# Designing a minibinder for Theileria prefoldin subunit 3

The target, prefoldin subunit 3 from Theileria: MNYSDFISNDASNSNVPEAKYIDNIEKFVGDRNSAELTQVAKELLAKYRFMEKNSMSKIGLIKDKLPELKDAINTLEKLKKKKESGDKSDIITYFKISDTLYSEARIPYTESAFLWLGANTMVEYPIDDAIKLLTDQHDGIELLIDSINLELDWIKRQITCTEITVARLHNYTVMKNAANQPKSENVK

The starting binder: SMSLRERLEALYEEAKEQGDPPAIRKAEALLQILADAEENGGEEAQDDIIDAQFQAHALATQLQQQ

Predicted structure:
Amino acid sequence: MNYSDFISNDASNSNVPEAKYIDNIEKFVGDRNSAELTQVAKELLAKYRFMEKNSMSKIGLIKDKLPELKDAINTLEKLKKKKESGDKSDIITYFKISDTLYSEARIPYTESAFLWLGANTMVEYPIDDAIKLLTDQHDGIELLIDSINLELDWIKRQITCTEITVARLHNYTVMKNAANQPKSENVK
Amino acid sequence: SMSLRERLEALYEEAKEQGDPPAIRKAEALLQILADAEENGGEEAQDDIIDAQFQAHALATQLQQQ
């Protein structure tokens, strides 16, 4: 059973194997078992569909990080504007203790921010450095999403090609079996 | 462009950097499959290489989610 019959050899260095376009299904099958070839093509199709599902799920998880990054960057930009204007006053806000109870909070003037980097690690950065770090992360995520979307378009084309091959193999098998079906034997 | 071996080696190093033992073992297994395919050759070796390409993509996707 051989996936290579359905995969282009020129795609050996590709992240996503390229499905072979089969011009003549009868010539492709030859003397081989068309039902067995259909099963191999279906297994290949399942591999491509799993690849598609994984890439779509990855985009969803990655996109979920963008709103929090954007909010953090916007907040840091406000701190930067405050610093640049010479406004050294405290920030007055309301801290939620419960649904109906708030306390007034004073945030002392600061020219730095603490960023949570994961693994119980928090690091202090100057405002400009924090903005750059988070902006680079945000832009990197957008570039990664774009790259995955381009790859998804390629995967979908391979799925379509393989679906057509499966359908043509199935149709060929049905037609061949109908032509070669033995007659029922008389029972004694 | 990167060969499958170069890609698998990069995935192995990334899995080590992330401290992900199942991913390390997966990369090692795929590299062994590739080495065996290169030694043996033939149509079955080509199938193993293609399957390793699909598994390398799945591993890369997993590591990029972290």

Nothing here is measured: all structures and effects on binding are computed predictions.

## Along binder helix 3 and at Arg7

Is the binder's D47G/Q65L variant worth synthesizing for tighter binding?

Prediction: Probably not; binding looks unchanged, and the starting binder remains the current lead. Gly47 gives up aspartate's hydrogen bonds to the backbone of target Tyr3 and Ser4. Leu65 keeps glutamine's contact with target Leu61 but loses Lys58.

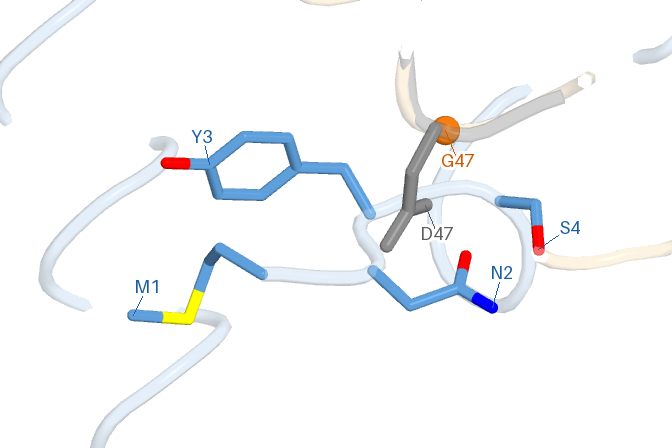
D47G beside target Asn2, Tyr3 and Ser4, with the old side chain gray, the new one orange and target residues blue. Only one of the repeated predictions is pictured each time, with dashes for its possible hydrogen bonds; a bond that most other predictions lack is treated as absent in the text.

Does R7L/T61Y help or hurt binding?

Prediction: It hurts. In binder helix 1, Arg7 hydrogen-bonds to target Asn15, which leucine only grazes. Thr61 touches target Asn54 and Lys58, while tyrosine keeps only Asn54. Either loss could be responsible.

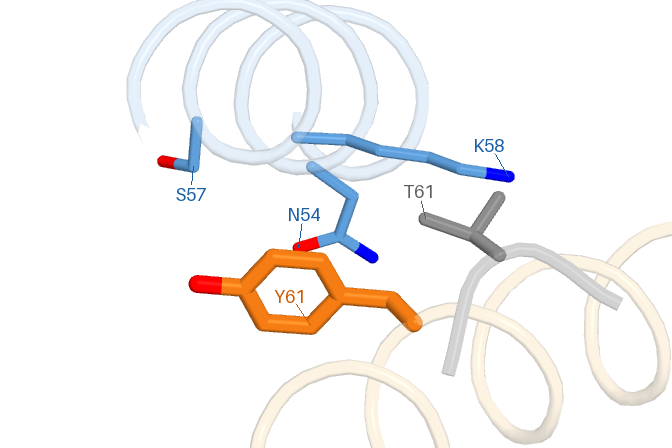
T61Y beside target Asn54, Ser57 and Lys58.

Is binding preserved, improved or reduced after Q53G/Q64Y?

Prediction: Greatly reduced. In the current lead, Gln53 hydrogen-bonds to the backbone of target Ser12 and Ser14, and Gln64 to target Lys58. Glycine has no side chain to reach that loop, but the variant cannot be placed reliably, so the cause is uncertain.

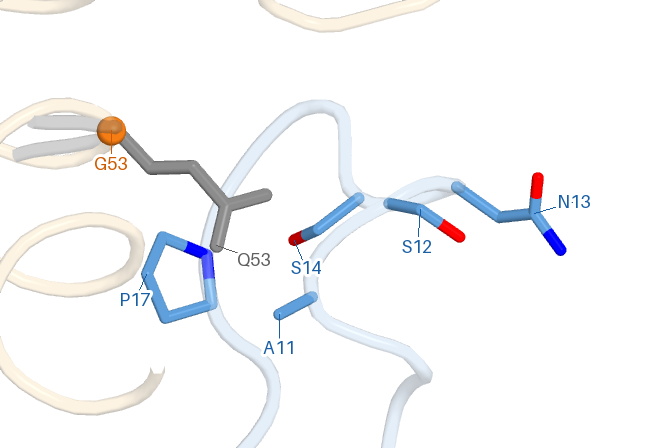
Q53G beside target Ser12, Ser14 and Pro17.

Would Q53M bind more weakly than the current lead, or more strongly?

Prediction: Probably neither. Methionine trades glutamine's hydrogen bonds for packing against target Ser14 and still touches Pro17, suggesting that a flexible nonpolar chain can substitute here.

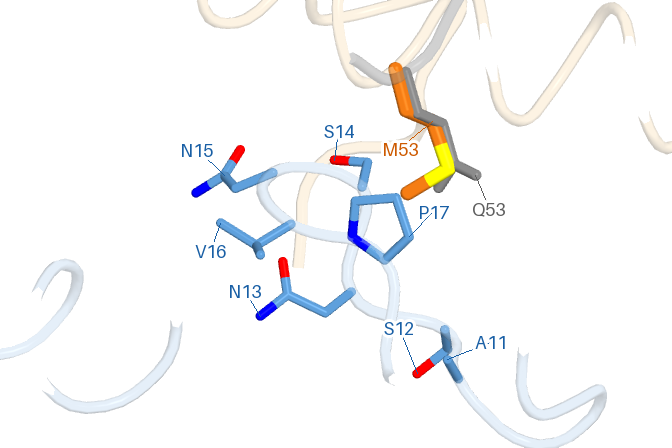
Q53M beside target Ser12, Ser14 and Pro17.

## Around target Lys58 and Lys47

Would Q64F/Q65F hurt how the binder sticks?

Prediction: No, it should help, and this design becomes the current lead. Phe64 loses glutamine's hydrogen bond to target Lys58 but still lies against it, and reaches Leu61 and Ile62. Phe65 keeps target Lys58 and Leu61 and adds Ser57. The rings plausibly cover this nonpolar patch better, though neither can be credited alone.

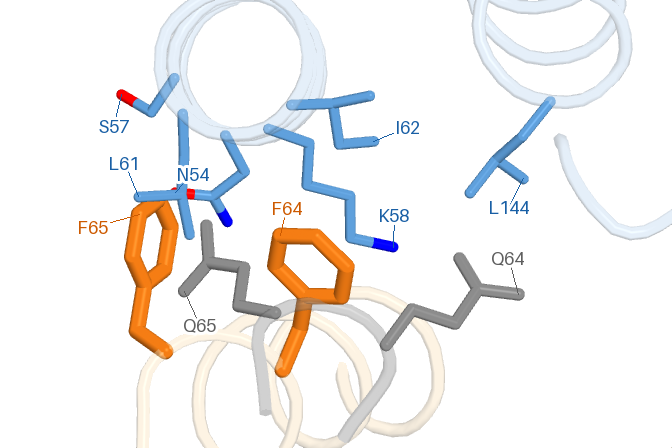
Q64F/Q65F beside target Ser57, Lys58, Leu61 and Ile62.

True or false: D47N/A60D binds less tightly than the current lead?

Prediction: False; it binds more tightly, and both mutations are kept. Ala60 hardly reaches target Lys58, whereas aspartate forms a salt bridge with it. Asn47 retains the hydrogen bond to the target backbone at Tyr3 but loses the one at Ser4. The new charge pair is the likelier source of the gain, although it is never tested alone.

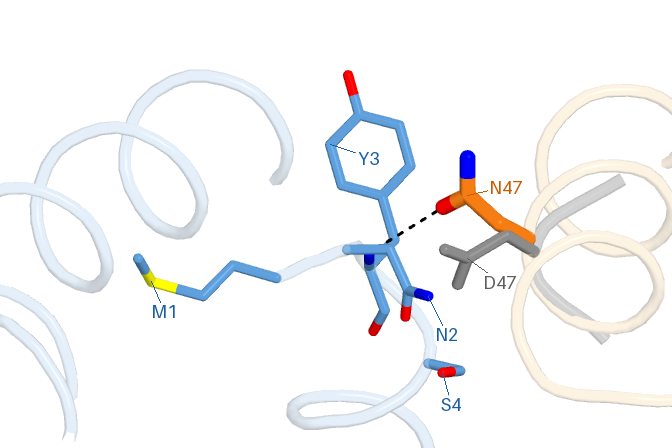
D47N beside target Asn2, Tyr3 and Ser4.

Is R7F/D51Q worth making if the goal is tighter binding?

Prediction: No, it probably binds far worse. Arg7's hydrogen bonds to target Asn15 and Asp51's salt bridge to target Lys47 both disappear. The binder sits differently, with Phe7 against target Lys58 and Gln51 making no lasting contact, so those polar pairs may help set its orientation.

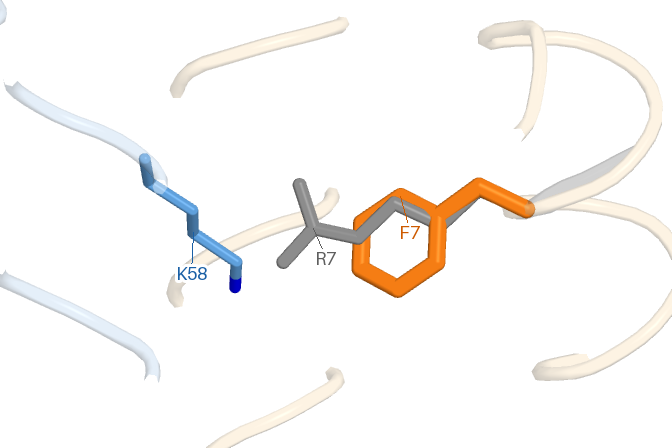
R7F beside target Lys58, with the old binder laid onto the new pose.

## The middle and far end of binder helix 3

Does F54Y/D60S hurt or help?

Prediction: It hurts badly, leaving no trustworthy bound structure. Phe54 nestles among target Pro17, Leu44, Lys47, Tyr48 and Met51, a largely nonpolar pocket that may not accept a hydroxyl. Serine also lacks the charge that pairs Asp60 with target Lys58.

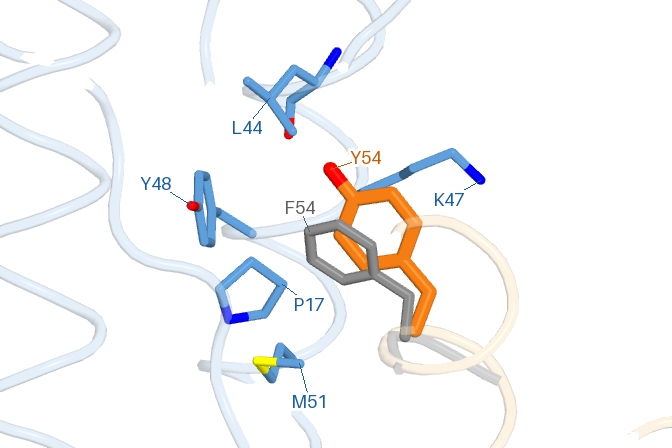
F54Y laid onto the earlier pose, among target Pro17, Leu44, Lys47, Tyr48 and Met51.

Does Q53L/F54Y preserve, improve or reduce binding?

Prediction: It reduces binding sharply, and the new contacts are unresolved. Leucine cannot reproduce Gln53's hydrogen bond to target Ser14. Still, this design shares Tyr54 with the previous one while keeping Asp60, which casts suspicion on the tyrosine.

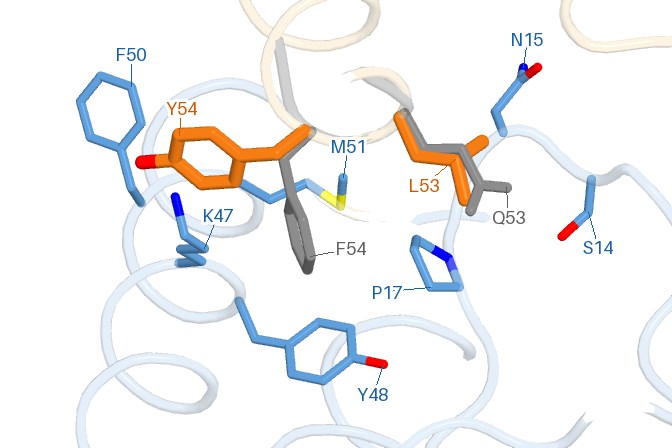
Q53L/F54Y laid onto the earlier pose, near target Ser14, Pro17, Tyr48 and Met51.

Would F54H/F64Y be a weaker or stronger binder than the current lead?

Prediction: Much weaker, most likely, with no dependable placement. Both rings become more polar, one in the pocket by target Met51 and the other where Phe64 meets target Leu61 and Ile62. Burying polar groups without partners could explain the loss.

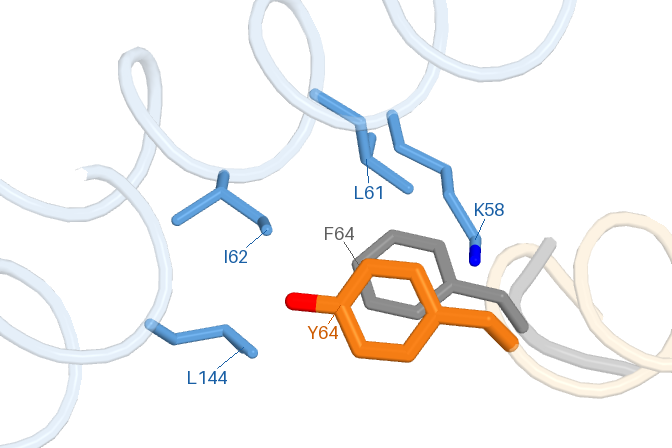
F64Y laid onto the earlier pose, near target Lys58, Leu61 and Ile62.

## The target's N-terminal segment

Would E43Q hurt the binder's grip?

Prediction: No, it likely has no real effect, and it is not kept. Glu43 hydrogen-bonds to target Asn2 but lies near the similarly charged Asp5. Glutamine removes that repulsion and adds hydrogen bonds to target Ser4 and Asp5. These contacts do not explain the lack of gain.

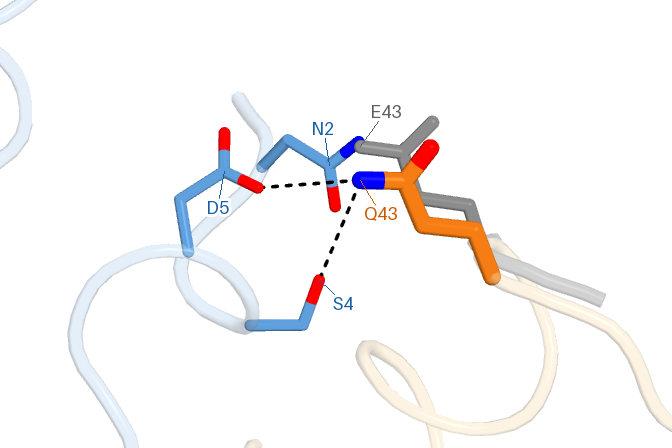
E43Q beside target Asn2, Ser4 and Asp5.

True or false: Q53W binds less tightly than the current lead?

Prediction: True. Tryptophan keeps glutamine's hydrogen bond to the backbone of target Ser14 and its contact with Pro17, and adds Val16. The contacts give no clear reason for the decline, though the bulky ring may fit this loop awkwardly.

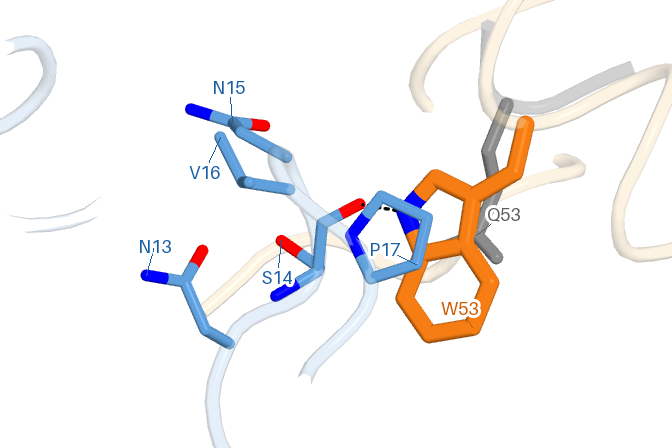
Q53W beside target Ser14, Val16 and Pro17.

Is I50R/A58M worth synthesizing for higher affinity?

Prediction: No, it probably binds far worse, and its position on the target is unclear. Ile50 rests against target Tyr3, Ser4 and Ile7, where a long charged chain may fit poorly. Ala58 only brushes target Phe50 and Asn54, and methionine might crowd them.

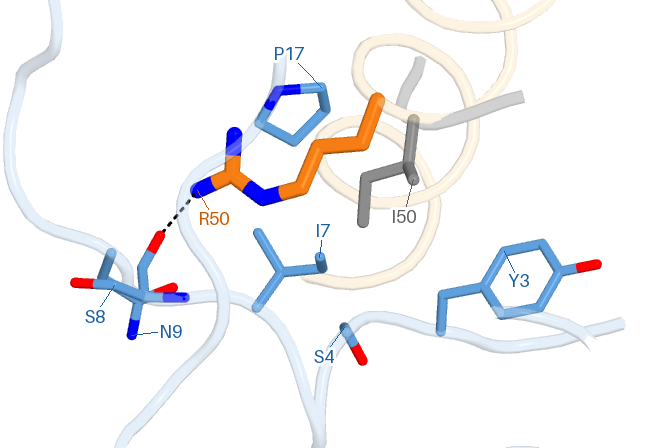
I50R beside target Tyr3, Ser4 and Ile7.

## The target's helical face and neighboring loop

Does N47L/H57N help or hurt binding?

Prediction: It hurts greatly, and no convincing complex emerges. Leucine cannot make Asn47's hydrogen bond to the backbone of target Tyr3. His57 lies against target Met51 and hydrogen-bonds to Ser55 and Glu151, which the smaller asparagine may fail to span.

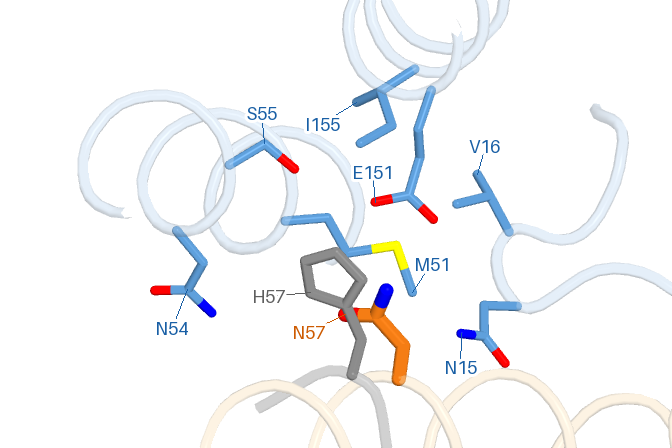
H57N beside target Met51, Ser55 and Glu151.

Is binding preserved, improved or reduced by F65L?

Prediction: Improved, making this the current lead. Leucine keeps the ring's contacts with target Ser57 and Leu61 but lets go of Lys58. Meanwhile, binder Thr61 gains contact with target Lys58, and binder Phe64 reaches target Leu144. The smaller side chain may let its neighbors settle closer.

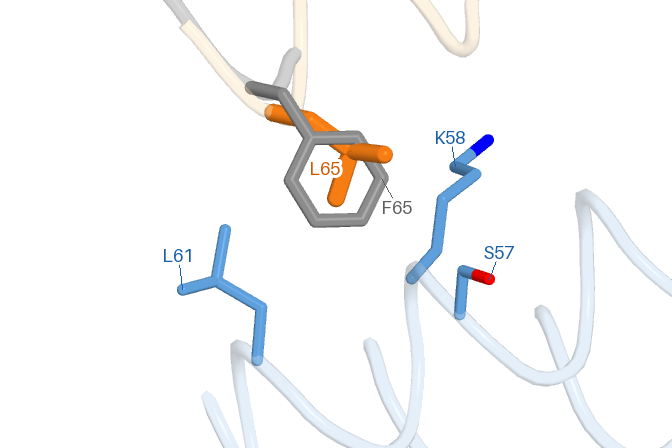
F65L beside target Ser57, Lys58 and Leu61.

Would A52I/Q53M bind more weakly or more strongly than the current lead?

Prediction: About equally, so neither mutation is kept. Binder position 52 makes no lasting target contact as alanine or isoleucine. Met53 exchanges glutamine's hydrogen bond for packing along target Ser14 through Pro17, apparently an even trade again.

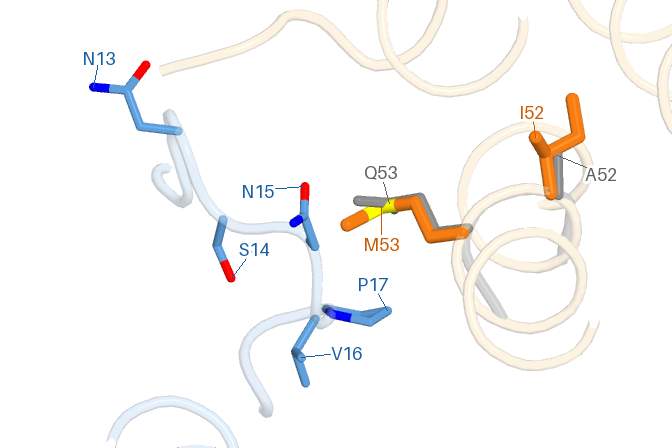
A52I/Q53M with target Ser14, Asn15, Val16 and Pro17.

Would D51M/F54I hurt how the binder holds on?

Prediction: Yes, it is expected to hurt. Met51 of the binder touches target Tyr3 and Lys47 but forfeits aspartate's salt bridge. Ile54 keeps target Pro17, Lys47 and Met51 but misses Leu44 and Tyr48, probably leaving the pocket underfilled.

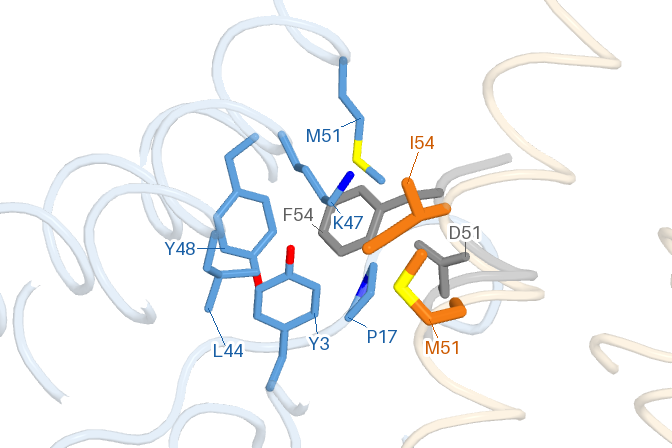
D51M/F54I beside target Tyr3, Leu44, Lys47 and Tyr48.

## The whole interface

The best design carries D47N/A60D/Q64F/Q65L and is predicted to bind far better than the start: SMSLRERLEALYEEAKEQGDPPAIRKAEALLQILADAEENGGEEAQNDIIDAQFQAHALDTQLFLQ

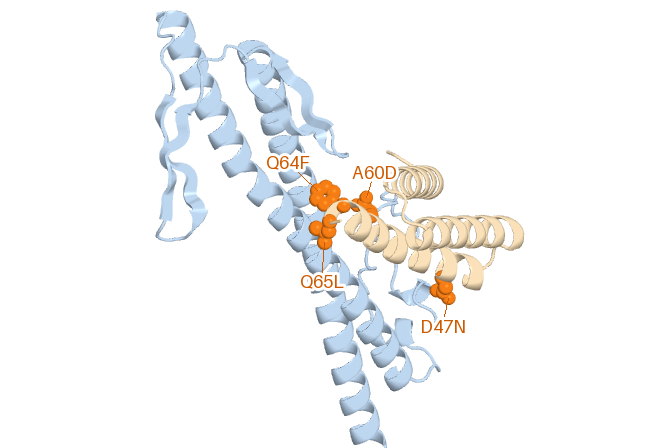
The final complex, with the target pale blue, the binder pale orange and side chains that differ from the start as orange spheres.

What does this target want from a binder?

The predictions favor a nonpolar stripe along binder helix 3: Ile50 against the target's N-terminal segment, Phe54 in the central pocket, and Phe64 with Leu65 around target Leu61. At position 65, leucine does better than phenylalanine.

Around that stripe they favor matched polar partners. Binder Asp51 and Asp60 pair with target Lys47 and Lys58. Hydrogen bonds link binder Arg7 to target Asn15, binder Asn47 to the target Tyr3 backbone, and binder His57 to target Ser55 and Glu151. Binder position 53 accepts glutamine or methionine, and position 43 glutamate or glutamine.

The predictions argue against tryptophan at binder position 53. Less certainly, because these mutations come in pairs, they disfavor polar rings or a smaller side chain at 54, arginine at 50, and replacing Arg7, Asp51 or His57.